Scientist: A lone phenylalanine sits among lysines, arginines and methionines at this site on our target, a GatB/YqeY domain-containing protein from Spirochaetales.

Target: MATTKELFKERMSIRKTDPVRASVLGMLIDAVQKATRELNREETDADIAGAAKKMYDQTQATIAEYEKGGADTAQLKTELAILKEFVPETLSPEKTETEVKRIIEGLAEQDRVLKNIMPLVKAVPGMDMKVAKSIVEALLK

Starting minibinder: DEEEEEEEDVEFLAEVAEYFLELINSDDVDQEELAADWDFFRDAITDFFHHHHHFGPHDPEGPDWTLQELEELIDERELKYIIKIIRRFRRRN

Backbone model:
Amino acid sequence: MATTKELFKERMSIRKTDPVRASVLGMLIDAVQKATRELNREETDADIAGAAKKMYDQTQATIAEYEKGGADTAQLKTELAILKEFVPETLSPEKTETEVKRIIEGLAEQDRVLKNIMPLVKAVPGMDMKVAKSIVEALLK
Amino acid sequence: DEEEEEEEDVEFLAEVAEYFLELINSDDVDQEELAADWDFFRDAITDFFHHHHHFGPHDPEGPDWTLQELEELIDERELKYIIKIIRRFRRRN
């Protein structure tokens, strides 16, 4: 997983040759720094992925609004493609079940309730929360 | 292995300082981008000294400059001075 130092290094090297990508990398770095500074903690792999996912979803929504209004979206689609590189792939149903079982088995039996499980499940990169919730409910019976 | 990690961090800081030298001499610098990149550099230097535990802010054995002095640097001469300090620190280790 790339770090903000590695992203900044890439940004420095491509500033003139790929300014759109350099801009997206700068926005990712800024988002991670703001999040970690507010919490007074070091960055983790999840911070870059989380920032990228949030920006990806926001950009996708903006594209939808522009298309509804007939506005040009070419640059936004380029930005979306760049952001997608940092967004974790969605887990397969099989891998989703494996991760959910690991999380539930890691909890003491009295703690195996939705309010304790779902935040932990959400923290897994690429988790499909609809599929995950179905699996959790089935396992809890 | 801490020594290798420190050398990598010093090399990174030197690269960033040289990047700022190029930006200062560039006609196409966006002031908002410059400020954001400077803020990142300031945080990277702060993290370097915290992470490696070499010197506190007023340690007489530390570098000749403070984080406040870095924040006030605005021209090519001072960036070259920062690069020399970083390279001297590297040489000590």
């Amino acid at each position: 997983m790339a770090t903000t130092k590695e992203l900044f290094k890439e940004r420095m090297s491509i500033r003139k040759t790929d300014p759109v990508r350099a801009s997206v990398l700068g926005m990712l770095i800024d988002a991670v720094q703001k999040a970690t500074r507010e919490l007074n903690r070091e960055e983790t792999d999840a911070d870059i992925a989380g920032a990228a996912k949030k920006m990806y979803d926001q950009t996708q929504a903006t594209i939808a609004e522009y298309e509804k209004g007939g506005a040009d979206t070419a640059q936004l689609k380029t930005e979306l493609a760049i952001l997608k590189e940092f967004v974790p792939e969605t887990l397969s149903p099989e891998k989703t079940e494996t991760e959910v079982k690991r999380i539930i088995e890691g909890l003491a039996e009295q703690d195996r309730v939705l309010k304790n499980i779902m935040p932990l499940v959400k923290a897994v990169p690429g988790m499909d929360m609809k599929v995950a919730k179905s699996i959790v409910e089935a396992l809890l019976k | 292995d801490e020594e290798e990690e420190e050398e990598e961090d010093v090399e990174f800081l030197a690269e960033v300082a040289e990047y700022f030298l190029e930006l200062i001499n560039s006609d196409d610098v966006d002031q908002e981008e410059l400020a954001a990149d400077w803020d990142f550099f300031r945080d990277a230097i702060t993290d370097f000294f915290h992470h490696h535990h070499h010197f506190g802010p007023h340690d007489p054995e530390g570098p000749d400059w403070t984080l406040q002095e870095l924040e006030e640097l605005i021209d090519e001469r001072e960036l070259k001075y920062i690069i020399k300090i970083i390279r001297r620190f590297r040489r000590r280790n």

How do they meet?

Colleague: The binder's first two helices cover that phenylalanine, target F8, and nearby M12, while acidic side chains pair with the surrounding positive charges. All structures and outcomes here are computed predictions, with no binding measured.

Scientist: The first mutant has binder edits F40M, D43S and D47P. F40 packs against target T4, K5, F8, I29 and Q33, D43 bonds with Q33 and R37, and D47 grazes K5.

Colleague: Predicted binding is weaker than at the start, with no reliable pose. Proline may disrupt the second helix, and serine cannot keep the salt bridge.

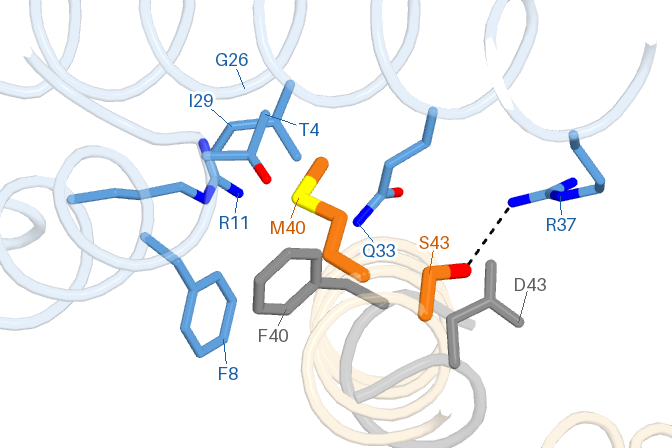
F40M and D43S near target F8, Q33 and R37, with old side chains gray, new ones orange and target residues blue. Throughout, dashed lines are the polar contacts of just the one model drawn; a bond that most other predictions lack is treated as absent in the text.

Scientist: What about E15N, L23Y, D37G and D47I? E15 pairs with target K9, L23 touches R15, D37 meets F8 and R11, and D47 brushes K5.

Colleague: That comes out far behind in the prediction, without a trustworthy placement. Losing acids that face positive charges may contribute.

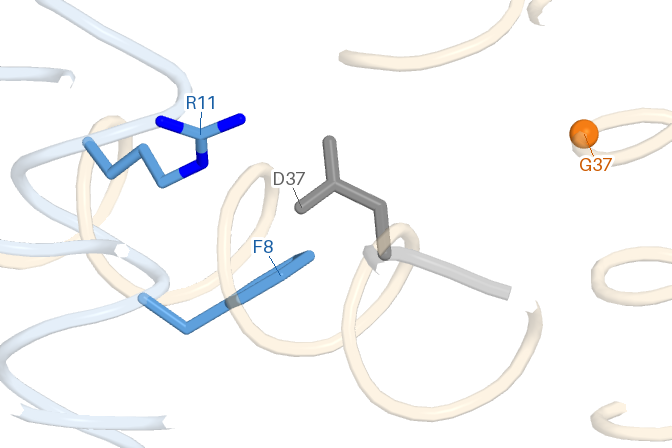
D37G near target F8 and R11, overlaid on the earlier pose.

Scientist: And S26I, E33Y and D37Q? S26, in a loop, has no lasting contact; E33 and D37 both pair with target R11.

Colleague: Predicted binding is much weaker, and the docking is uncertain. Target R11 loses both acidic partners, a plausible cause.

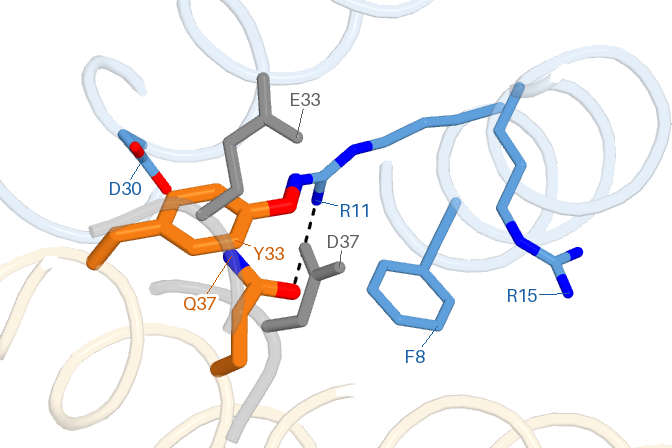
D37Q and E33Y near target F8, R11 and R15.

Scientist: Next, S26P, D37S and D39K. S26 is free, D37 meets target F8 and R11, and D39 pairs with target R37.

Colleague: This is expected to reduce affinity. No dependable pose emerges, perhaps because the binder grows less negative against a positive surface.

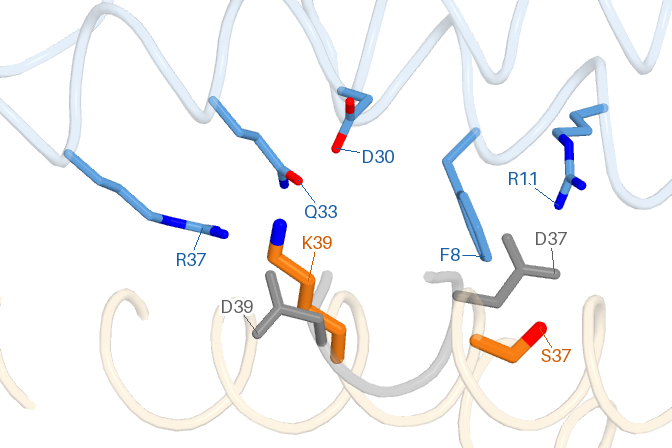
D39K and D37S near target R11 and R37.

Scientist: How about A36L, F40I and A44F? Neither alanine makes steady contact, while F40 spans target F8 and its neighbors.

Colleague: Predicted binding is much stronger, making this the best design so far. L36 packs against target G26, M27 and D30. I40 meets F8, G26, I29 and D30, with a backbone hydrogen bond to Q33, and F44 covers T4, K5 and F8. Binder D39 loses its salt bridge, while D37 gains one with target R15. Nonpolar side chains on successive helical turns probably bury more surface, though the credit is shared.

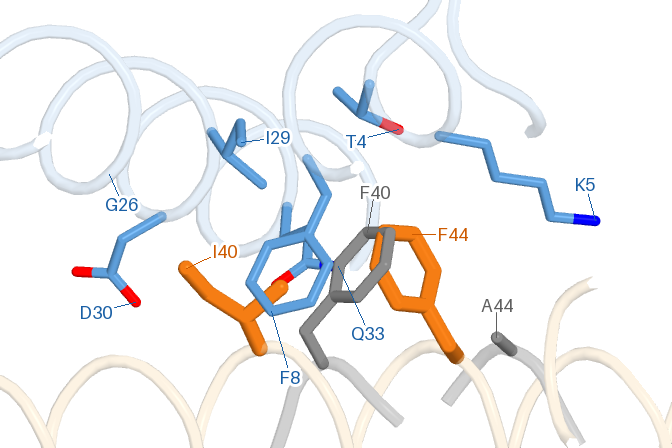
F40I and A44F near target T4, K5, F8 and I29.

Scientist: Building on that, A17V, H50K and T66L? None of these positions holds steady contact.

Colleague: Predicted binding is essentially unchanged, so the edits are dropped. K50 hydrogen-bonds to target N40, but binder D47 now lies near negative target E42, possibly offsetting it.

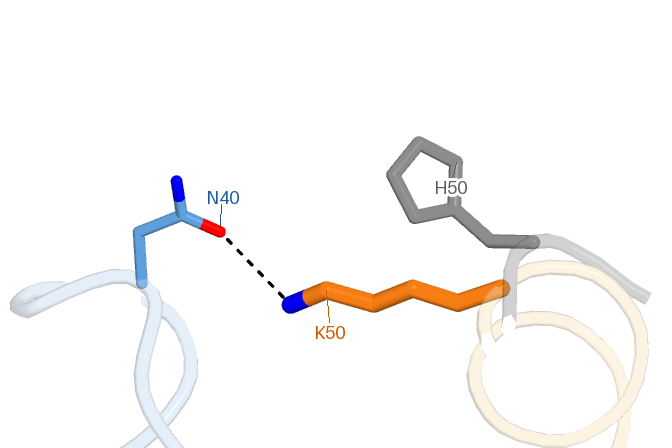
H50K beside target N40.

Scientist: Then F12L, E33K, L34F and D39G? F12 packs against target K5, F8 and K9, E33 pairs with R11, and L34 and D39 barely reach the target.

Colleague: It falls far behind the best design so far in the prediction. The pose shifts, L12 keeps only target K9, and K33 pairs with target D30 but sits near R11. Lost packing and repulsion probably outweigh the new salt bridges.

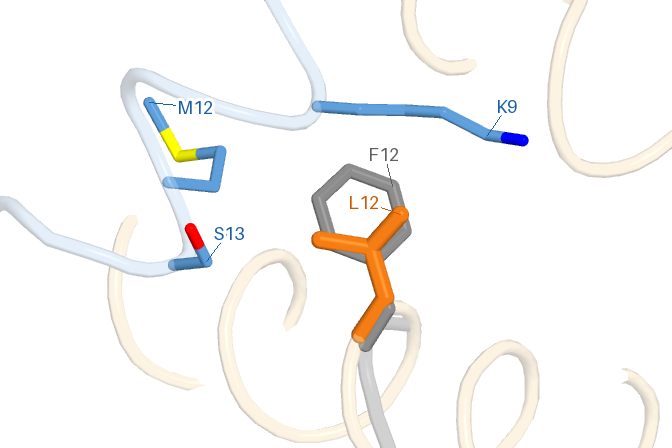
F12L near target K9 and M12, with the old binder overlaid on the new pose.

Scientist: What of E7R, L23V, S26D and F89I? Only L23 has a steady contact, with target R15.

Colleague: These are expected to enhance affinity, and all carry forward into the best design so far. V23 still touches target R15, D26 forms salt bridges with R15 and K16, and unedited E33 gains a hydrogen bond to target S23. R7 and I89 stay off the interface. The loop's new charge pairing is the likeliest reason, though it is not isolated.

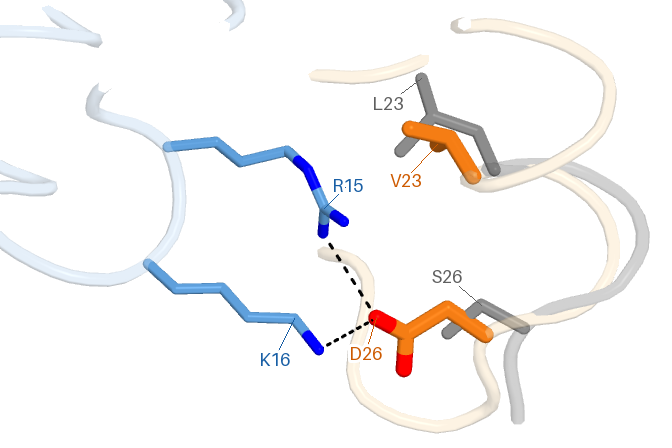
L23V and S26D near target R15 and K16.

Scientist: From there, F12M, D43N and F44L? Both phenylalanines cover target K5 and F8, and D43 bonds with Q33 and R37.

Colleague: Predicted binding is far weaker. Binder M12 loses target F8, and L44 touches only F8. N43 keeps hydrogen bonds but loses the salt bridge. The broad rings may cover this patch better than aliphatic chains.

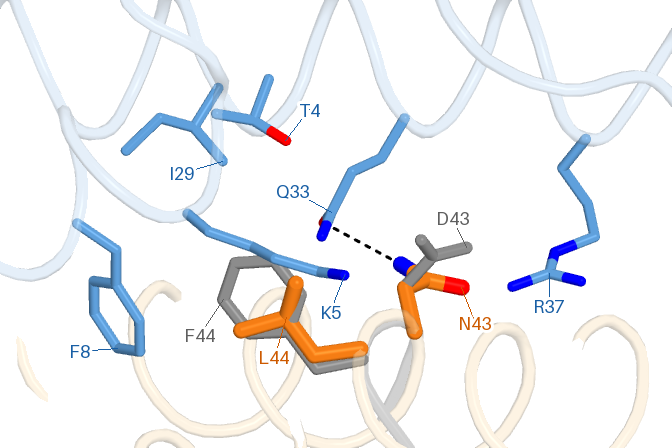
F44L and D43N near target F8, Q33 and R37.

Scientist: And D9Y, Y19S and L36N? D9 pairs with target K5, Y19 rests on M12 and R15, and L36 on G26, M27 and D30.

Colleague: The mutant comes out far behind in the prediction. Y9 merely packs against target K5, S19 keeps only M12, and N36 makes no steady contact. Smaller or more polar side chains likely leave nonpolar surface uncovered.

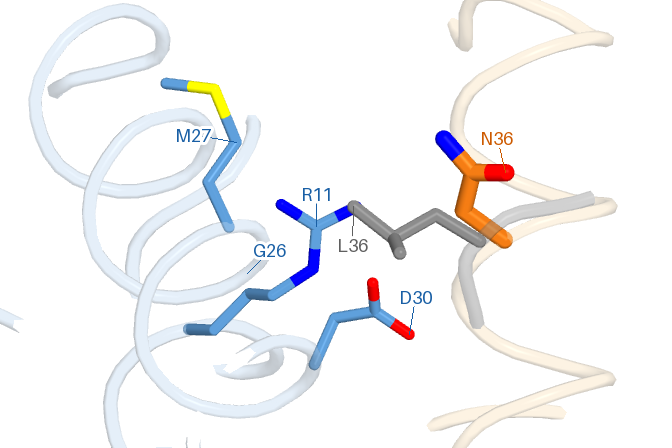
L36N near target G26, M27 and D30.

Scientist: Consider L36V, D37E and I40E. L36 and I40 flank target G26, while D37 meets F8 and R11.

Colleague: Affinity is expected to drop sharply, with no reliable pose. Glutamate at binder position 40 would bury charge against target F8 and I29, a likely penalty.

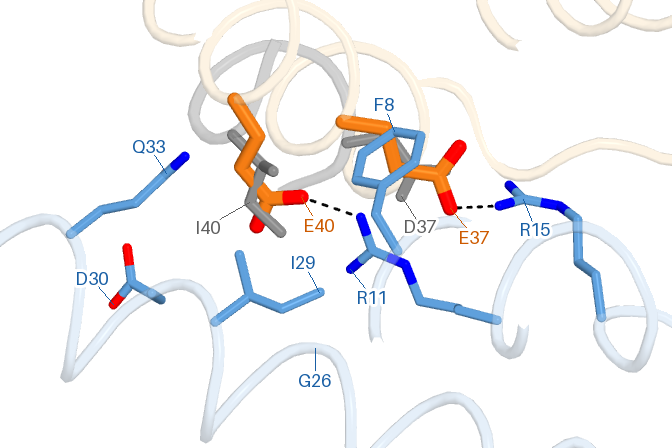
I40E and D37E near target F8, R11 and I29.

Scientist: What about E15D, V16A and L73S? E15 touches target M12, V16 touches F8 and M12, and L73 lies off the interface.

Colleague: Predicted binding is weaker. D15 and A16 only graze those partners, suggesting they are too short.

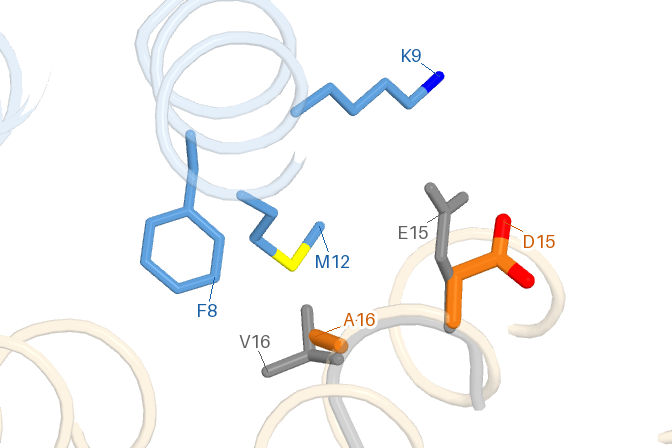
V16A and E15D near target F8 and M12.

Scientist: Next, Y19V, V23Y, I40E and D43Y. Y19 and V23 meet target R15, I40 meets F8, G26 and I29, and D43 bonds with Q33 and R37.

Colleague: It lands far behind in the prediction, its placement uncertain. Charge at binder position 40 is again a suspect, among several.

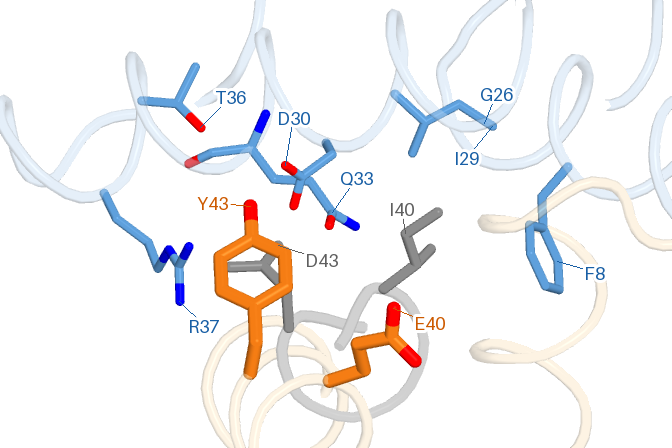
I40E and D43Y near target F8, Q33 and R37, overlaid on the earlier pose.

Scientist: And F12Y, D37W, I40T and F44L? All the original residues touch target F8, and D37 also pairs with R11.

Colleague: A large loss of affinity is predicted, and no convincing pose appears. Reshaping so much around target F8 probably spoils the fit.

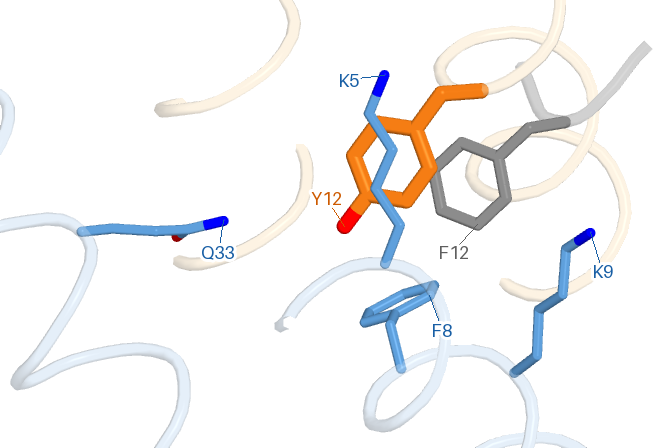
F12Y near target K5, F8 and K9.

Scientist: How about D9E, F44L and D47S? D9 pairs with target K5, F44 covers T4, K5 and F8, and D47 is free.

Colleague: This comes out behind in the prediction. E9 barely reaches target K5, L44 again keeps only F8, and binder D43 loses its hydrogen bond to Q33. A looser hold around target K5 may explain it.

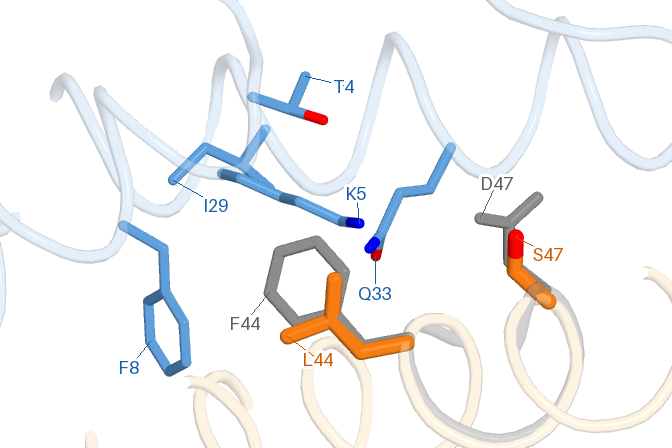
F44L and D47S near target T4, K5 and F8.

Scientist: Then D9E, Y19I, I40W and D47W? D9 pairs with target K5, Y19 covers M12 and R15, I40 meets F8, G26 and I29, and D47 is free.

Colleague: Predicted binding is much weaker, without a dependable pose. Tryptophan may be too bulky for the space isoleucine fills.

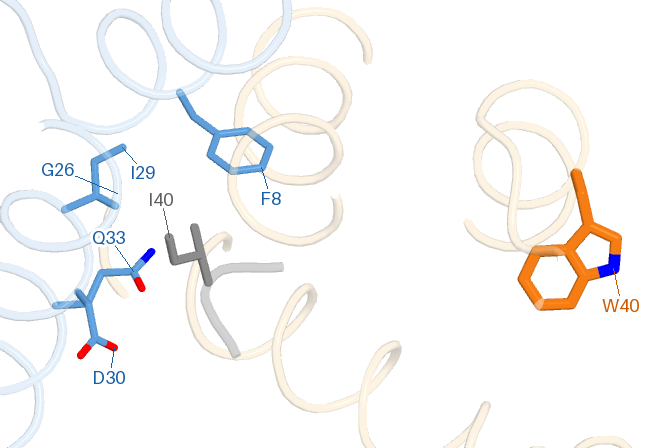
I40W near target F8, G26 and I29, overlaid on the earlier pose.

Scientist: What of E15M, L36D, R42E and F44Q? E15 touches target M12, L36 and F44 pack around G26 and F8 respectively, and R42 sits near positive target R37.

Colleague: They are expected to reduce affinity greatly, and the docking is unresolved. R42E might relieve repulsion, but L36D and F44Q likely sacrifice packing, and the new aspartate could repel target D30.

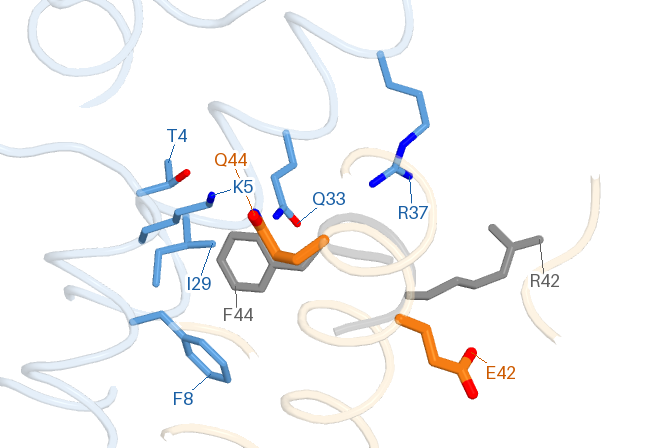
F44Q and R42E near target F8 and R37.

Scientist: Which design is best overall?

Colleague: The one combining A36L, F40I and A44F with E7R, L23V, S26D and F89I. It has a confidently modelled interface and comes out far ahead of the start in the prediction.

Final design: DEEEEEREDVEFLAEVAEYFLEVINDDDVDQEELALDWDIFRDFITDFFHHHHHFGPHDPEGPDWTLQELEELIDERELKYIIKIIRRIRRRN

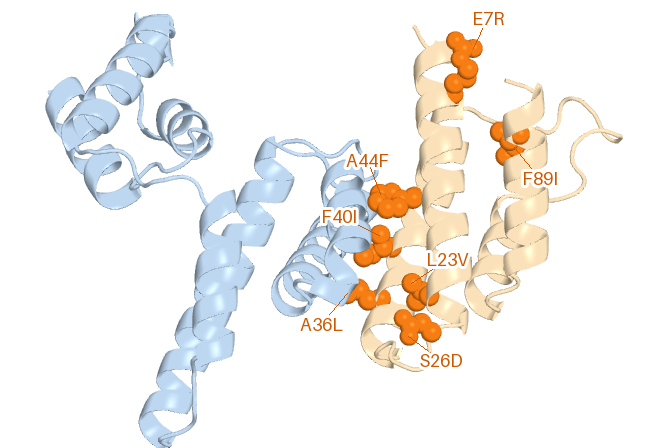
The final complex, target pale blue and binder pale orange, with side chains that differ from the start as orange spheres.

Scientist: So what does this target want?

Colleague: The predictions favor a nonpolar center ringed by acids. Binder F12 and F44 lay rings over target K5 and F8, V16 and Y19 cover M12, and aliphatic L36 and I40 fill the surface around G26. Around them, binder D9 pairs with target K5, D26 with R15 and K16, E33 and D37 with R11, and D43 with R37.

The predictions disfavor removing or reversing those charges, shortening the side chains over target M12, making binder positions 36, 40 or 44 polar, and putting tryptophan at 40. Since every mutant combines edits, each single-position preference remains an inference.